Designing a minibinder against mitochondrial ribosomal protein S34

The target, from Chloropicon roscoffensis, has the sequence MAAPLKQGVKLFEIVKKLPGLGIGRTVTRVTWPSDSYWRIVDVKPKVDGNSGKIWGYKVWKGEKQTSDHCKVFGSAKKVWTLLPKDAHPEKL

The starting design, a helical minibinder of 64 residues, is SNLTEDELENIVYQHPARGERFMKRRAKEIRRRRGLPPGDDDDAVDALSDEDYLAILEEFVASL

Structure prediction before any mutation:
Amino acid sequence: MAAPLKQGVKLFEIVKKLPGLGIGRTVTRVTWPSDSYWRIVDVKPKVDGNSGKIWGYKVWKGEKQTSDHCKVFGSAKKVWTLLPKDAHPEKL
Amino acid sequence: SNLTEDELENIVYQHPARGERFMKRRAKEIRRRRGLPPGDDDDAVDALSDEDYLAILEEFVASL
């Protein structure tokens, strides 16, 4: 195996294995700066379960970029990782 | 400009209704010009090549 470089997977590879399809969890891309992520709000898989539609809220360098949930583009790119459950607690 | 794809994409999300509408419309136009079925709006964007995706992001930002 080559020297480890941070690698990602397709977003559905992550969410399909999570309870509730990962709703409420945070994901990021391996190339993103700190405090940059999506919080998953909804997931609608296609019949094969390996692709579909994902919506969430985007945070970029610590600042929420959207006032409402938005479609996550680029979900098929092999660049995604799951963040720990407590990495970005939701404010009340 | 010297903006990365990630930075351009982030600008699209700063204009959520306009940005999403633009991305969907342009993706469907590219599919139609290439003789592909129209599909639903989200499928069109997800099916873009990396080159086409970047080009649409640049077009959106230039339109602001």
């Amino acid at each position: 195996m080559a020297a480890p470089l941070k690698q990602g997977v397709k977003l559905f590879e992550i969410v399909k294995k999570l309870p509730g399809l990962g709703i409420g969890r945070t994901v990021t891309r391996v190339t993103w700066p700190s405090d940059s992520y999506w919080r998953i709000v909804d997931v609608k898989p296609k019949v094969d379960g390996n692709s579909g539609k994902i919506w969430g809220y985007k945070v970029w360098k610590g600042e929420k970029q959207t006032s409402d949930h938005c479609k996550v583009f680029g979900s098929a790119k092999k660049v995604w990782t799951l963040l720990p459950k407590d990495a970005h607690p939701e404010k009340l | 400009s010297n903006l990365t794809e990630d930075e351009l994409e982030n600008i699209v999300y700063q204009h959520p209704a306009r940005g999403e509408r633009f991305m969907k419309r342009r993706a469907k136009e590219i599919r139609r010009r290439r003789g592909l079925p129209p599909g639903d709006d989200d499928d069109a964007v997800d099916a873009l090549s990396d080159e086409d995706y970047l080009a649409i992001l640049e077009e959106f930002v230039a339109s602001l």

The site is made of strands and loops. It is rich in positive charge, from the target's R29, K46, K53, K58, K71 and K77, and also offers the aromatic rings of W32, W38, W60 and F73. Binder helix 1 meets it with acidic E5, D6 and E9, polar N10 and Q14, and aromatic Y13. Binder M23, V45 and Y53 lie against target F73, while D40, D42, D43 and D50 pair with target lysines.

All structures and binding outcomes here are computed, and none is measured. Each trial makes a replacement in the current lead, which at first is the starting design.

The D50N variant is predicted to bind about as well as the current lead. In binder helix 4, D50 forms a salt bridge with target K77. Asparagine has nearly the same shape without the charge, and it holds the same lysine by a hydrogen bond. A full charge pair seems unnecessary here. The lead keeps D50.

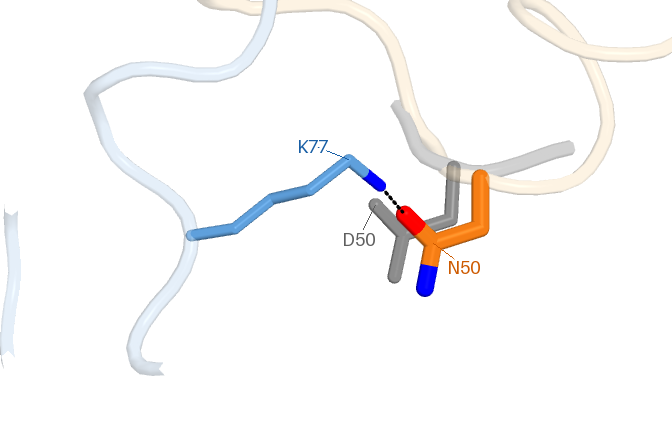
D50N is shown beside target K77, with the old side chain gray, the new one orange and the target's residues blue. Throughout, dashed lines are the polar contacts of just the one model drawn; some don't hold up in repeat predictions, and the text doesn't count them.

Let's talk about E9R. It hurts predicted binding severely. E9, in binder helix 1, makes salt bridges with target R29 and K58. With arginine there, the modelled binder has no reliable placement, so no new contacts can be described. The likely cause is repulsion, since a positive side chain now takes the place of an acid between positive neighbors. E9 stays.

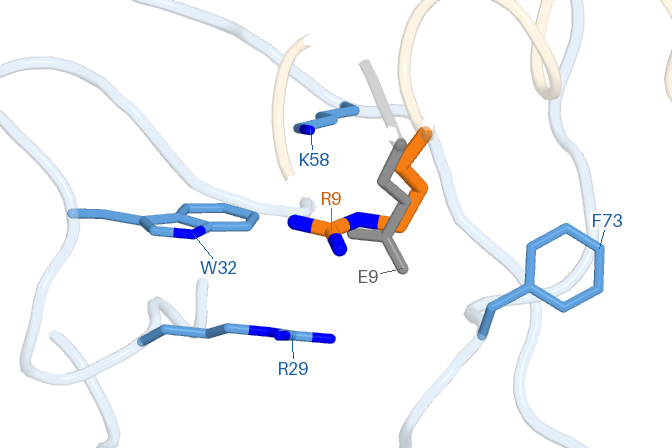
E9R is shown with target R29, W32, K58 and F73.

For G39M, the predicted result is a gain over the current lead. Position 39 lies in a binder loop, and neither glycine nor methionine makes lasting contact with the target. Elsewhere, binder E9 loses its salt bridge to target K58. The contacts do not explain the gain. Methionine allows fewer backbone shapes than glycine and might steady the loop, but that is a conjecture. G39M is carried forward.

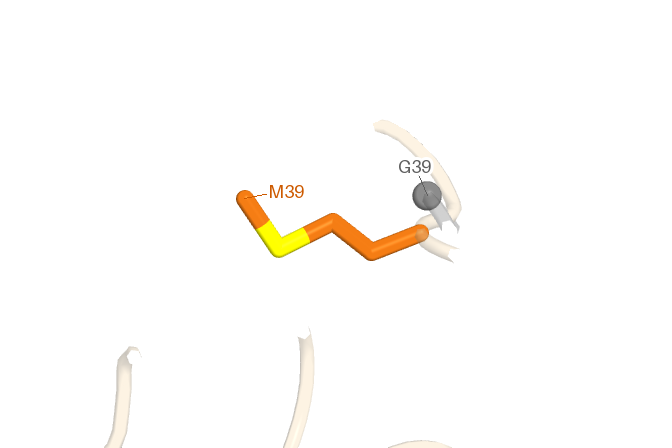
G39M is shown with no target residue near enough to draw.

With Q14T in place, the binder is expected to bind much as the current lead does. Q14, in helix 1, forms a hydrogen bond with target Q65, which the shorter threonine only grazes. Binder E20 meanwhile settles against target F73. Either the hydrogen bond is worth little or the new packing offsets its loss. The lead keeps Q14.

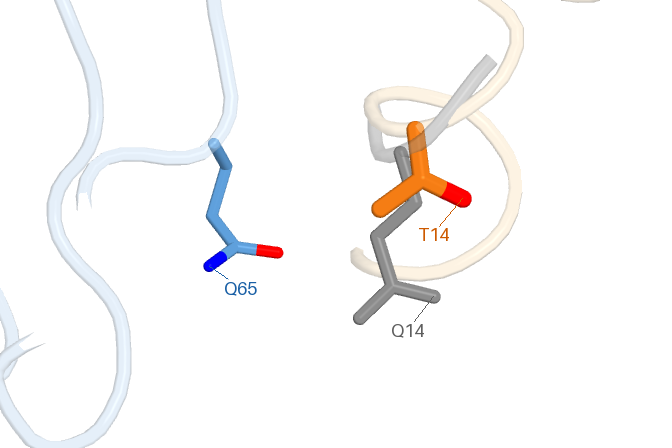
Q14T is shown beside target Q65.

The E9D variant is no different from the current lead in predicted binding. Binder E9 now pairs only with target R29, whereas aspartate pairs with both R29 and K58, and binder E20 again rests on target F73. Set beside E9R, this suggests that negative charge matters more than side-chain length. The added salt bridge brings no evident benefit, and E9 stays.

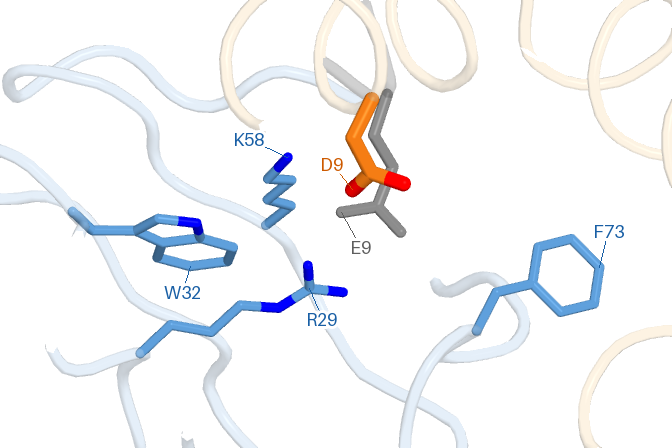
E9D is shown with target R29, W32, K58 and F73.

Consider E20V next. It helps predicted binding. E20, in binder helix 2, only brushes target C70, K71 and F73. Valine packs against F73, and binder Y13 regains its packing on that ring too. A compact hydrophobic side chain probably suits an aromatic face better than a carboxylate, which is costly to take out of water. E20V joins G39M in the current lead.

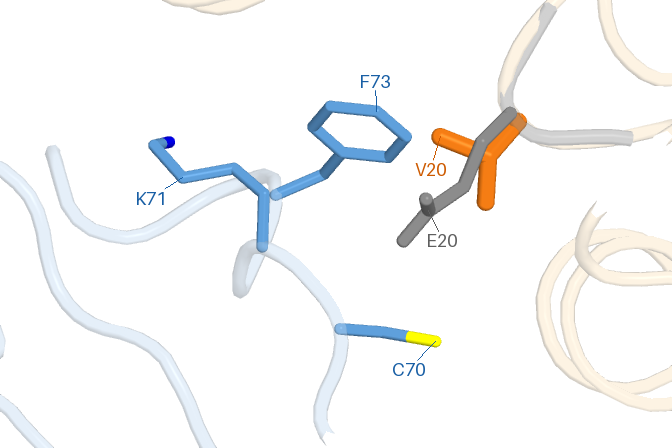
E20V is shown with target C70, K71 and F73.

For R33E, the computed result is parity with the current lead. Position 33 is in binder helix 2, and neither side chain engages the target consistently. Making the binder more negative might seem useful against a positive site, but at this position it has no apparent effect. The lead keeps R33.

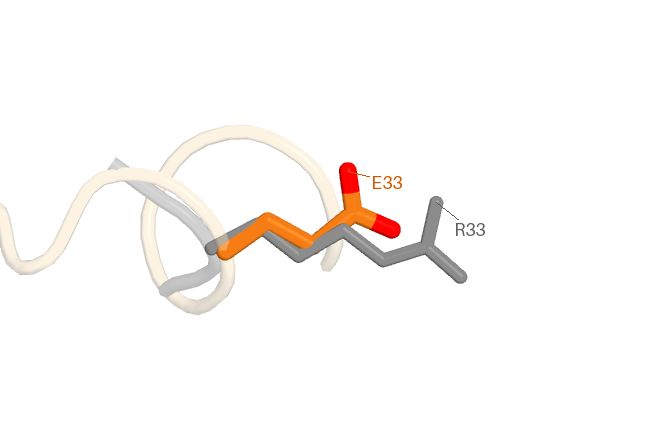
R33E is shown with no target residue within drawing range.

With A17E in place, the binder is predicted to bind about the same. Binder A17, also in helix 2, has no stable contact with the target, and glutamate finds none either. As with R33E, an added acid seems to offer little without a partner. A17 stays.

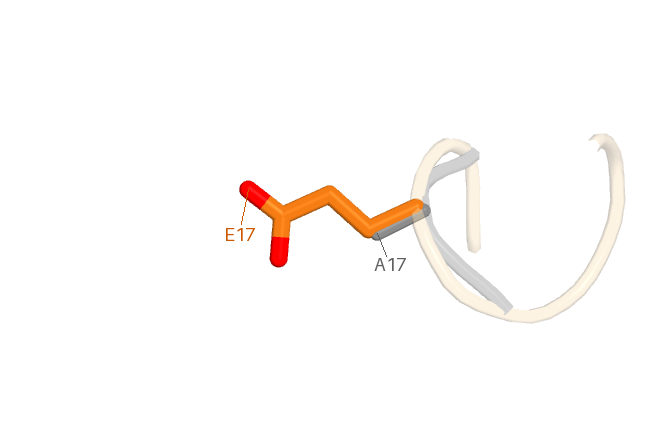
A17E is shown without target residues, as none lies close enough.

The D42K variant is about level with the current lead in predicted binding. D42, in binder helix 3, packs against target K53 and K71 and makes a salt bridge with K53. Lysine gives these up and only skims target W55, and the binder shifts on the site. Binder D6 gains a backbone hydrogen bond with target K58 and packing on W60, and binder Y13 gains packing on Q65. Lost are the hydrogen bonds from binder D6 to T31 and from N10 to Q65, along with the E9 salt bridge to R29. The tie may therefore reflect one arrangement traded for another. The lead keeps D42.

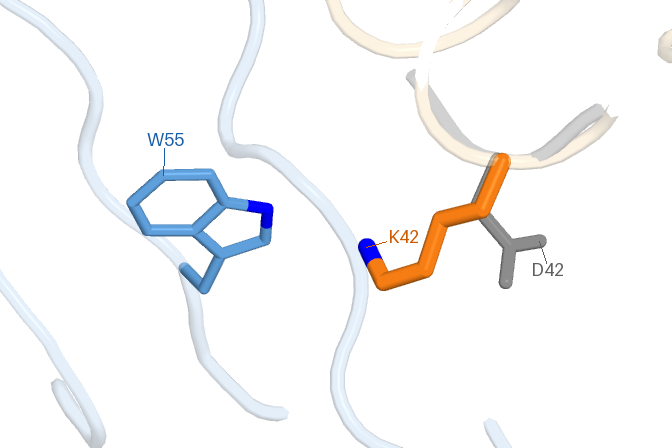
D42K is shown near target W55, with the old binder laid onto the new pose.

Let's turn to N10W. It hurts predicted binding. N10, in binder helix 1, forms hydrogen bonds with target K58 and Q65 and packs against W60 and Q65. Tryptophan keeps the packing and has a backbone hydrogen bond with Q65, but the bond to K58 is gone. Binder D6 trades its packing on target W32 for W60, and binder P16 meets T66. A large ring seems a poor substitute for a small amide that can both donate and accept hydrogen bonds. N10 stays.

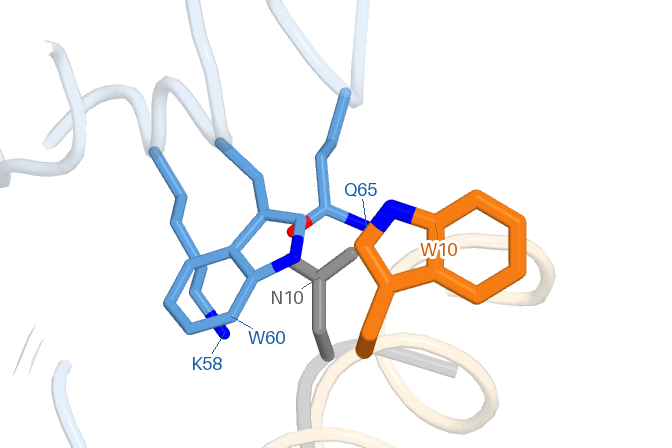
N10W is shown with target K58, W60 and Q65.

For E7R, the predicted result is a loss relative to the current lead. Binder E7 only glances off target W60, and arginine makes no lasting contact. The larger changes are among its neighbors in helix 1. E5 loses its salt bridge to target K77, E9 loses its bridge to R29, and D6 loses its hydrogen bond to T31 while gaining packing on W60. A positive charge in this acidic stretch may unsettle how the helix sits, even from the margin of the interface. The lead keeps E7.

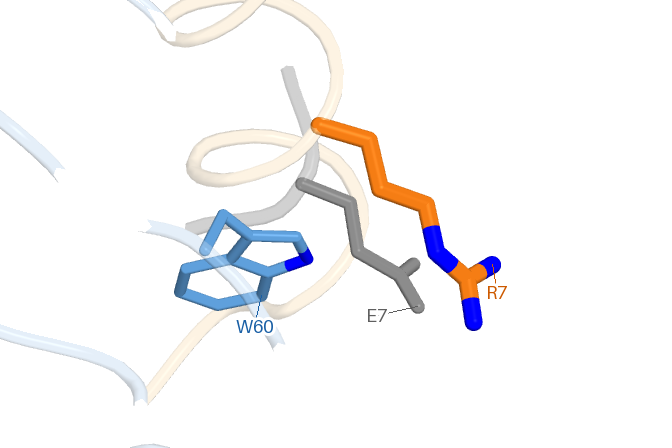
E7R is shown beside target W60.

With D42W in place, the binder is expected to bind far worse. Like D42, the tryptophan packs against target K53 and K71, and it also reaches F73, but it cannot form the salt bridge to K53. Lost charge alone is an unlikely explanation, because D42K also removes the acid and ties. Perhaps the rigid, bulky ring is harder to accommodate than a flexible lysine. More packing does not guarantee a better prediction, and D42 stays.

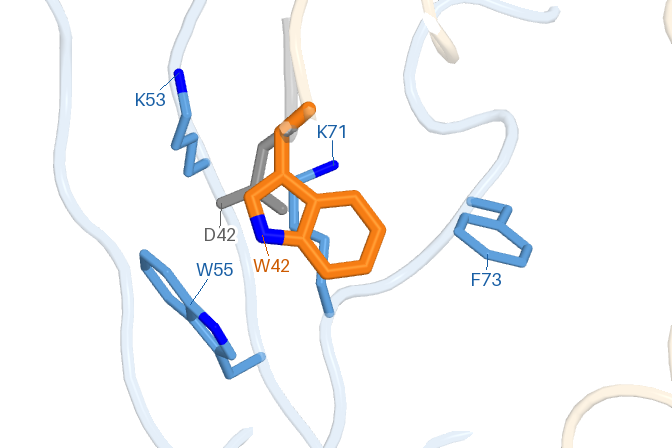
D42W is shown with target K53, W55, K71 and F73.

The D50S variant is predicted to match the current lead in binding. Serine loses the salt bridge from helix 4 to target K77 and makes no regular contact in its place. Binder Y53 also comes away from target F73. D50N keeps a hydrogen bond to K77, but this trial suggests that even that much is optional. The lead keeps D50.

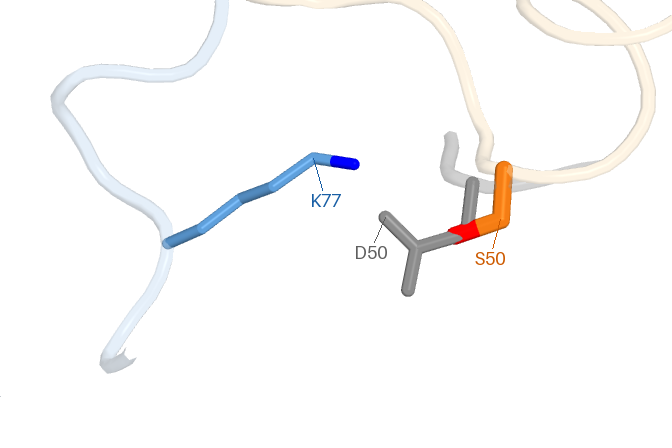
D50S is shown beside target K77.

Now take E9F. It hurts predicted binding severely. Phenylalanine gives up the salt bridge from binder E9 to target R29 and packs against target F73 instead, while binder Y13 and Y53 both lose their packing on that ring. The new side chain seems to disturb an existing cluster as well as leaving R29 without this partner. Among the residues tried at position 9, only the acids preserve predicted binding. E9 stays.

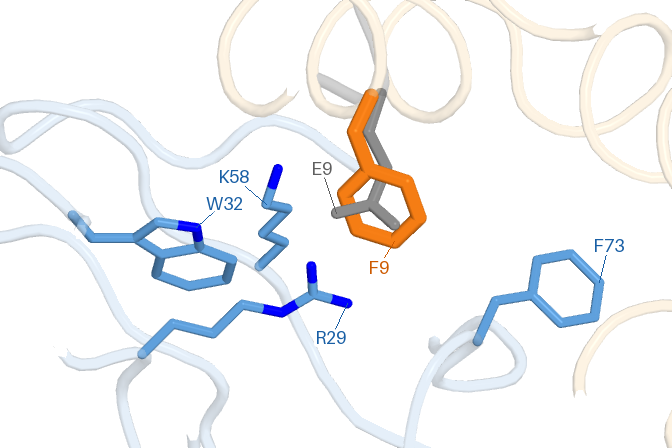
E9F is shown with target R29, W32, K58 and F73.

For E5S, the computed result is parity with the current lead. E5, near the start of binder helix 1, makes a salt bridge with target K77, and serine has no persistent contact. Binder D50 pairs with the same lysine, so each acid may cover for the other, or these pairs may simply contribute little. The lead keeps E5.

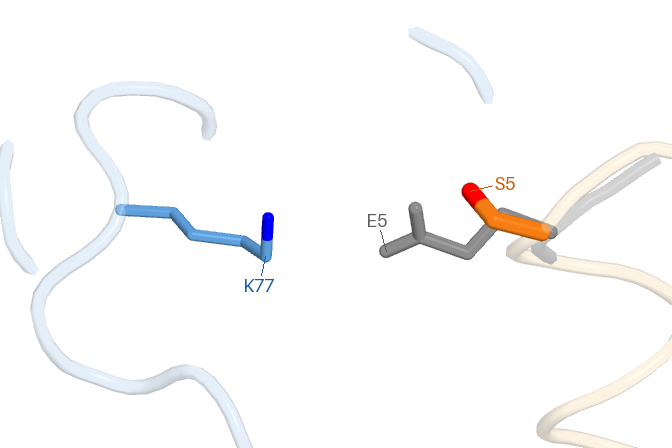
E5S is shown beside target K77.

With N10S in place, the binder is predicted to bind worse. Serine still lies against target W60, but it loses the hydrogen bonds that binder N10 makes to K58 and Q65, and the packing on Q65 too. Being small and polar is apparently not enough, probably because the hydroxyl lacks the amide's reach. N10 stays.

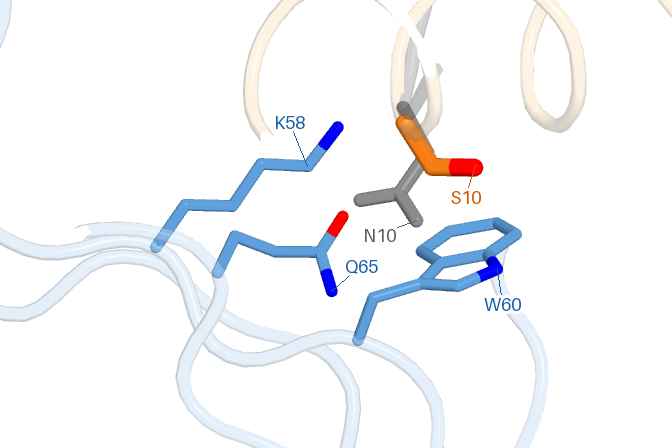
N10S is shown with target K58, W60 and Q65.

The N10D variant is a weaker binder than the current lead in the prediction. Aspartate keeps asparagine's packing on target W60 and Q65 and forms a salt bridge with K58. However, the hydrogen bond to Q65 disappears, as does the one from binder Q14. A carboxylate accepts hydrogen bonds but cannot donate them. All three replacements of N10 break up its paired hydrogen bonding to K58 and Q65, which suggests that the pairing is what counts. The lead keeps N10.

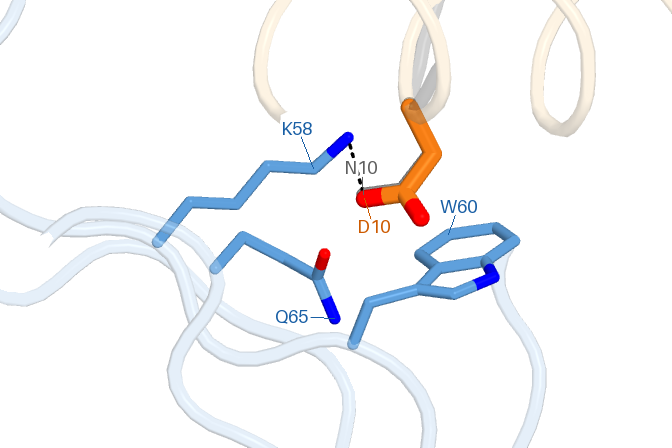
N10D is shown with target K58, W60 and Q65.

The best design overall is G39M+E20V. It is predicted to bind far better than the start, with a confidently modelled interface, and its sequence is SNLTEDELENIVYQHPARGVRFMKRRAKEIRRRRGLPPMDDDDAVDALSDEDYLAILEEFVASL

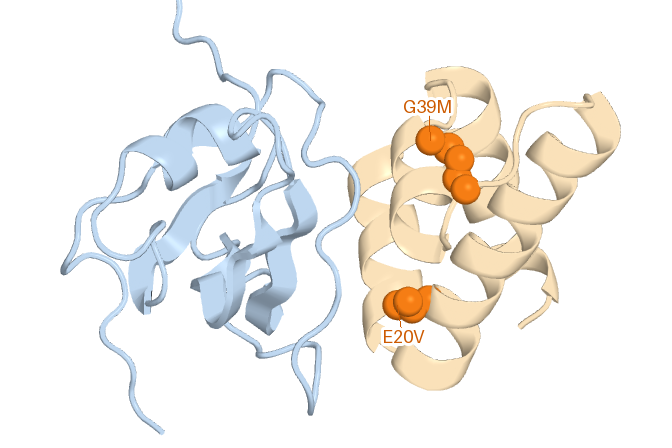
The final complex is shown with the target pale blue, the binder pale orange, and the side chains at G39M and E20V as orange spheres.

For this target, the predictions favor a binder whose first helix carries an acid at position 9, either glutamate or aspartate, facing target R29, and an asparagine at position 10 linking K58 and Q65. On the same helix, D6 engages target R29, T31 and W32, and Y13 lies among W38, K58, T66, C70 and F73. Both look central in the model, although neither is tested by replacement.

Around target F73, the predictions favor hydrophobic packing, with a valine at binder position 20 joining Y13, M23, V45 and Y53. They also favor methionine over glycine at loop position 39, for reasons the contacts leave open. Binder D40, D42, D43 and D46 supply acids to target K53, K46 and K71, though the charge at 42 can be reversed with a shift in pose. Binder positions 5, 14, 17, 33 and 50 tolerate the single replacements tried.

The predictions argue against arginine at binder positions 7 and 9, against bulky aromatic rings at 9, 10 and 42, and against trading the amide at 10 for serine or aspartate. Although the site is positive, extra negative charge brings no predicted gain where it is tried, so each side chain is best matched to its immediate neighbors.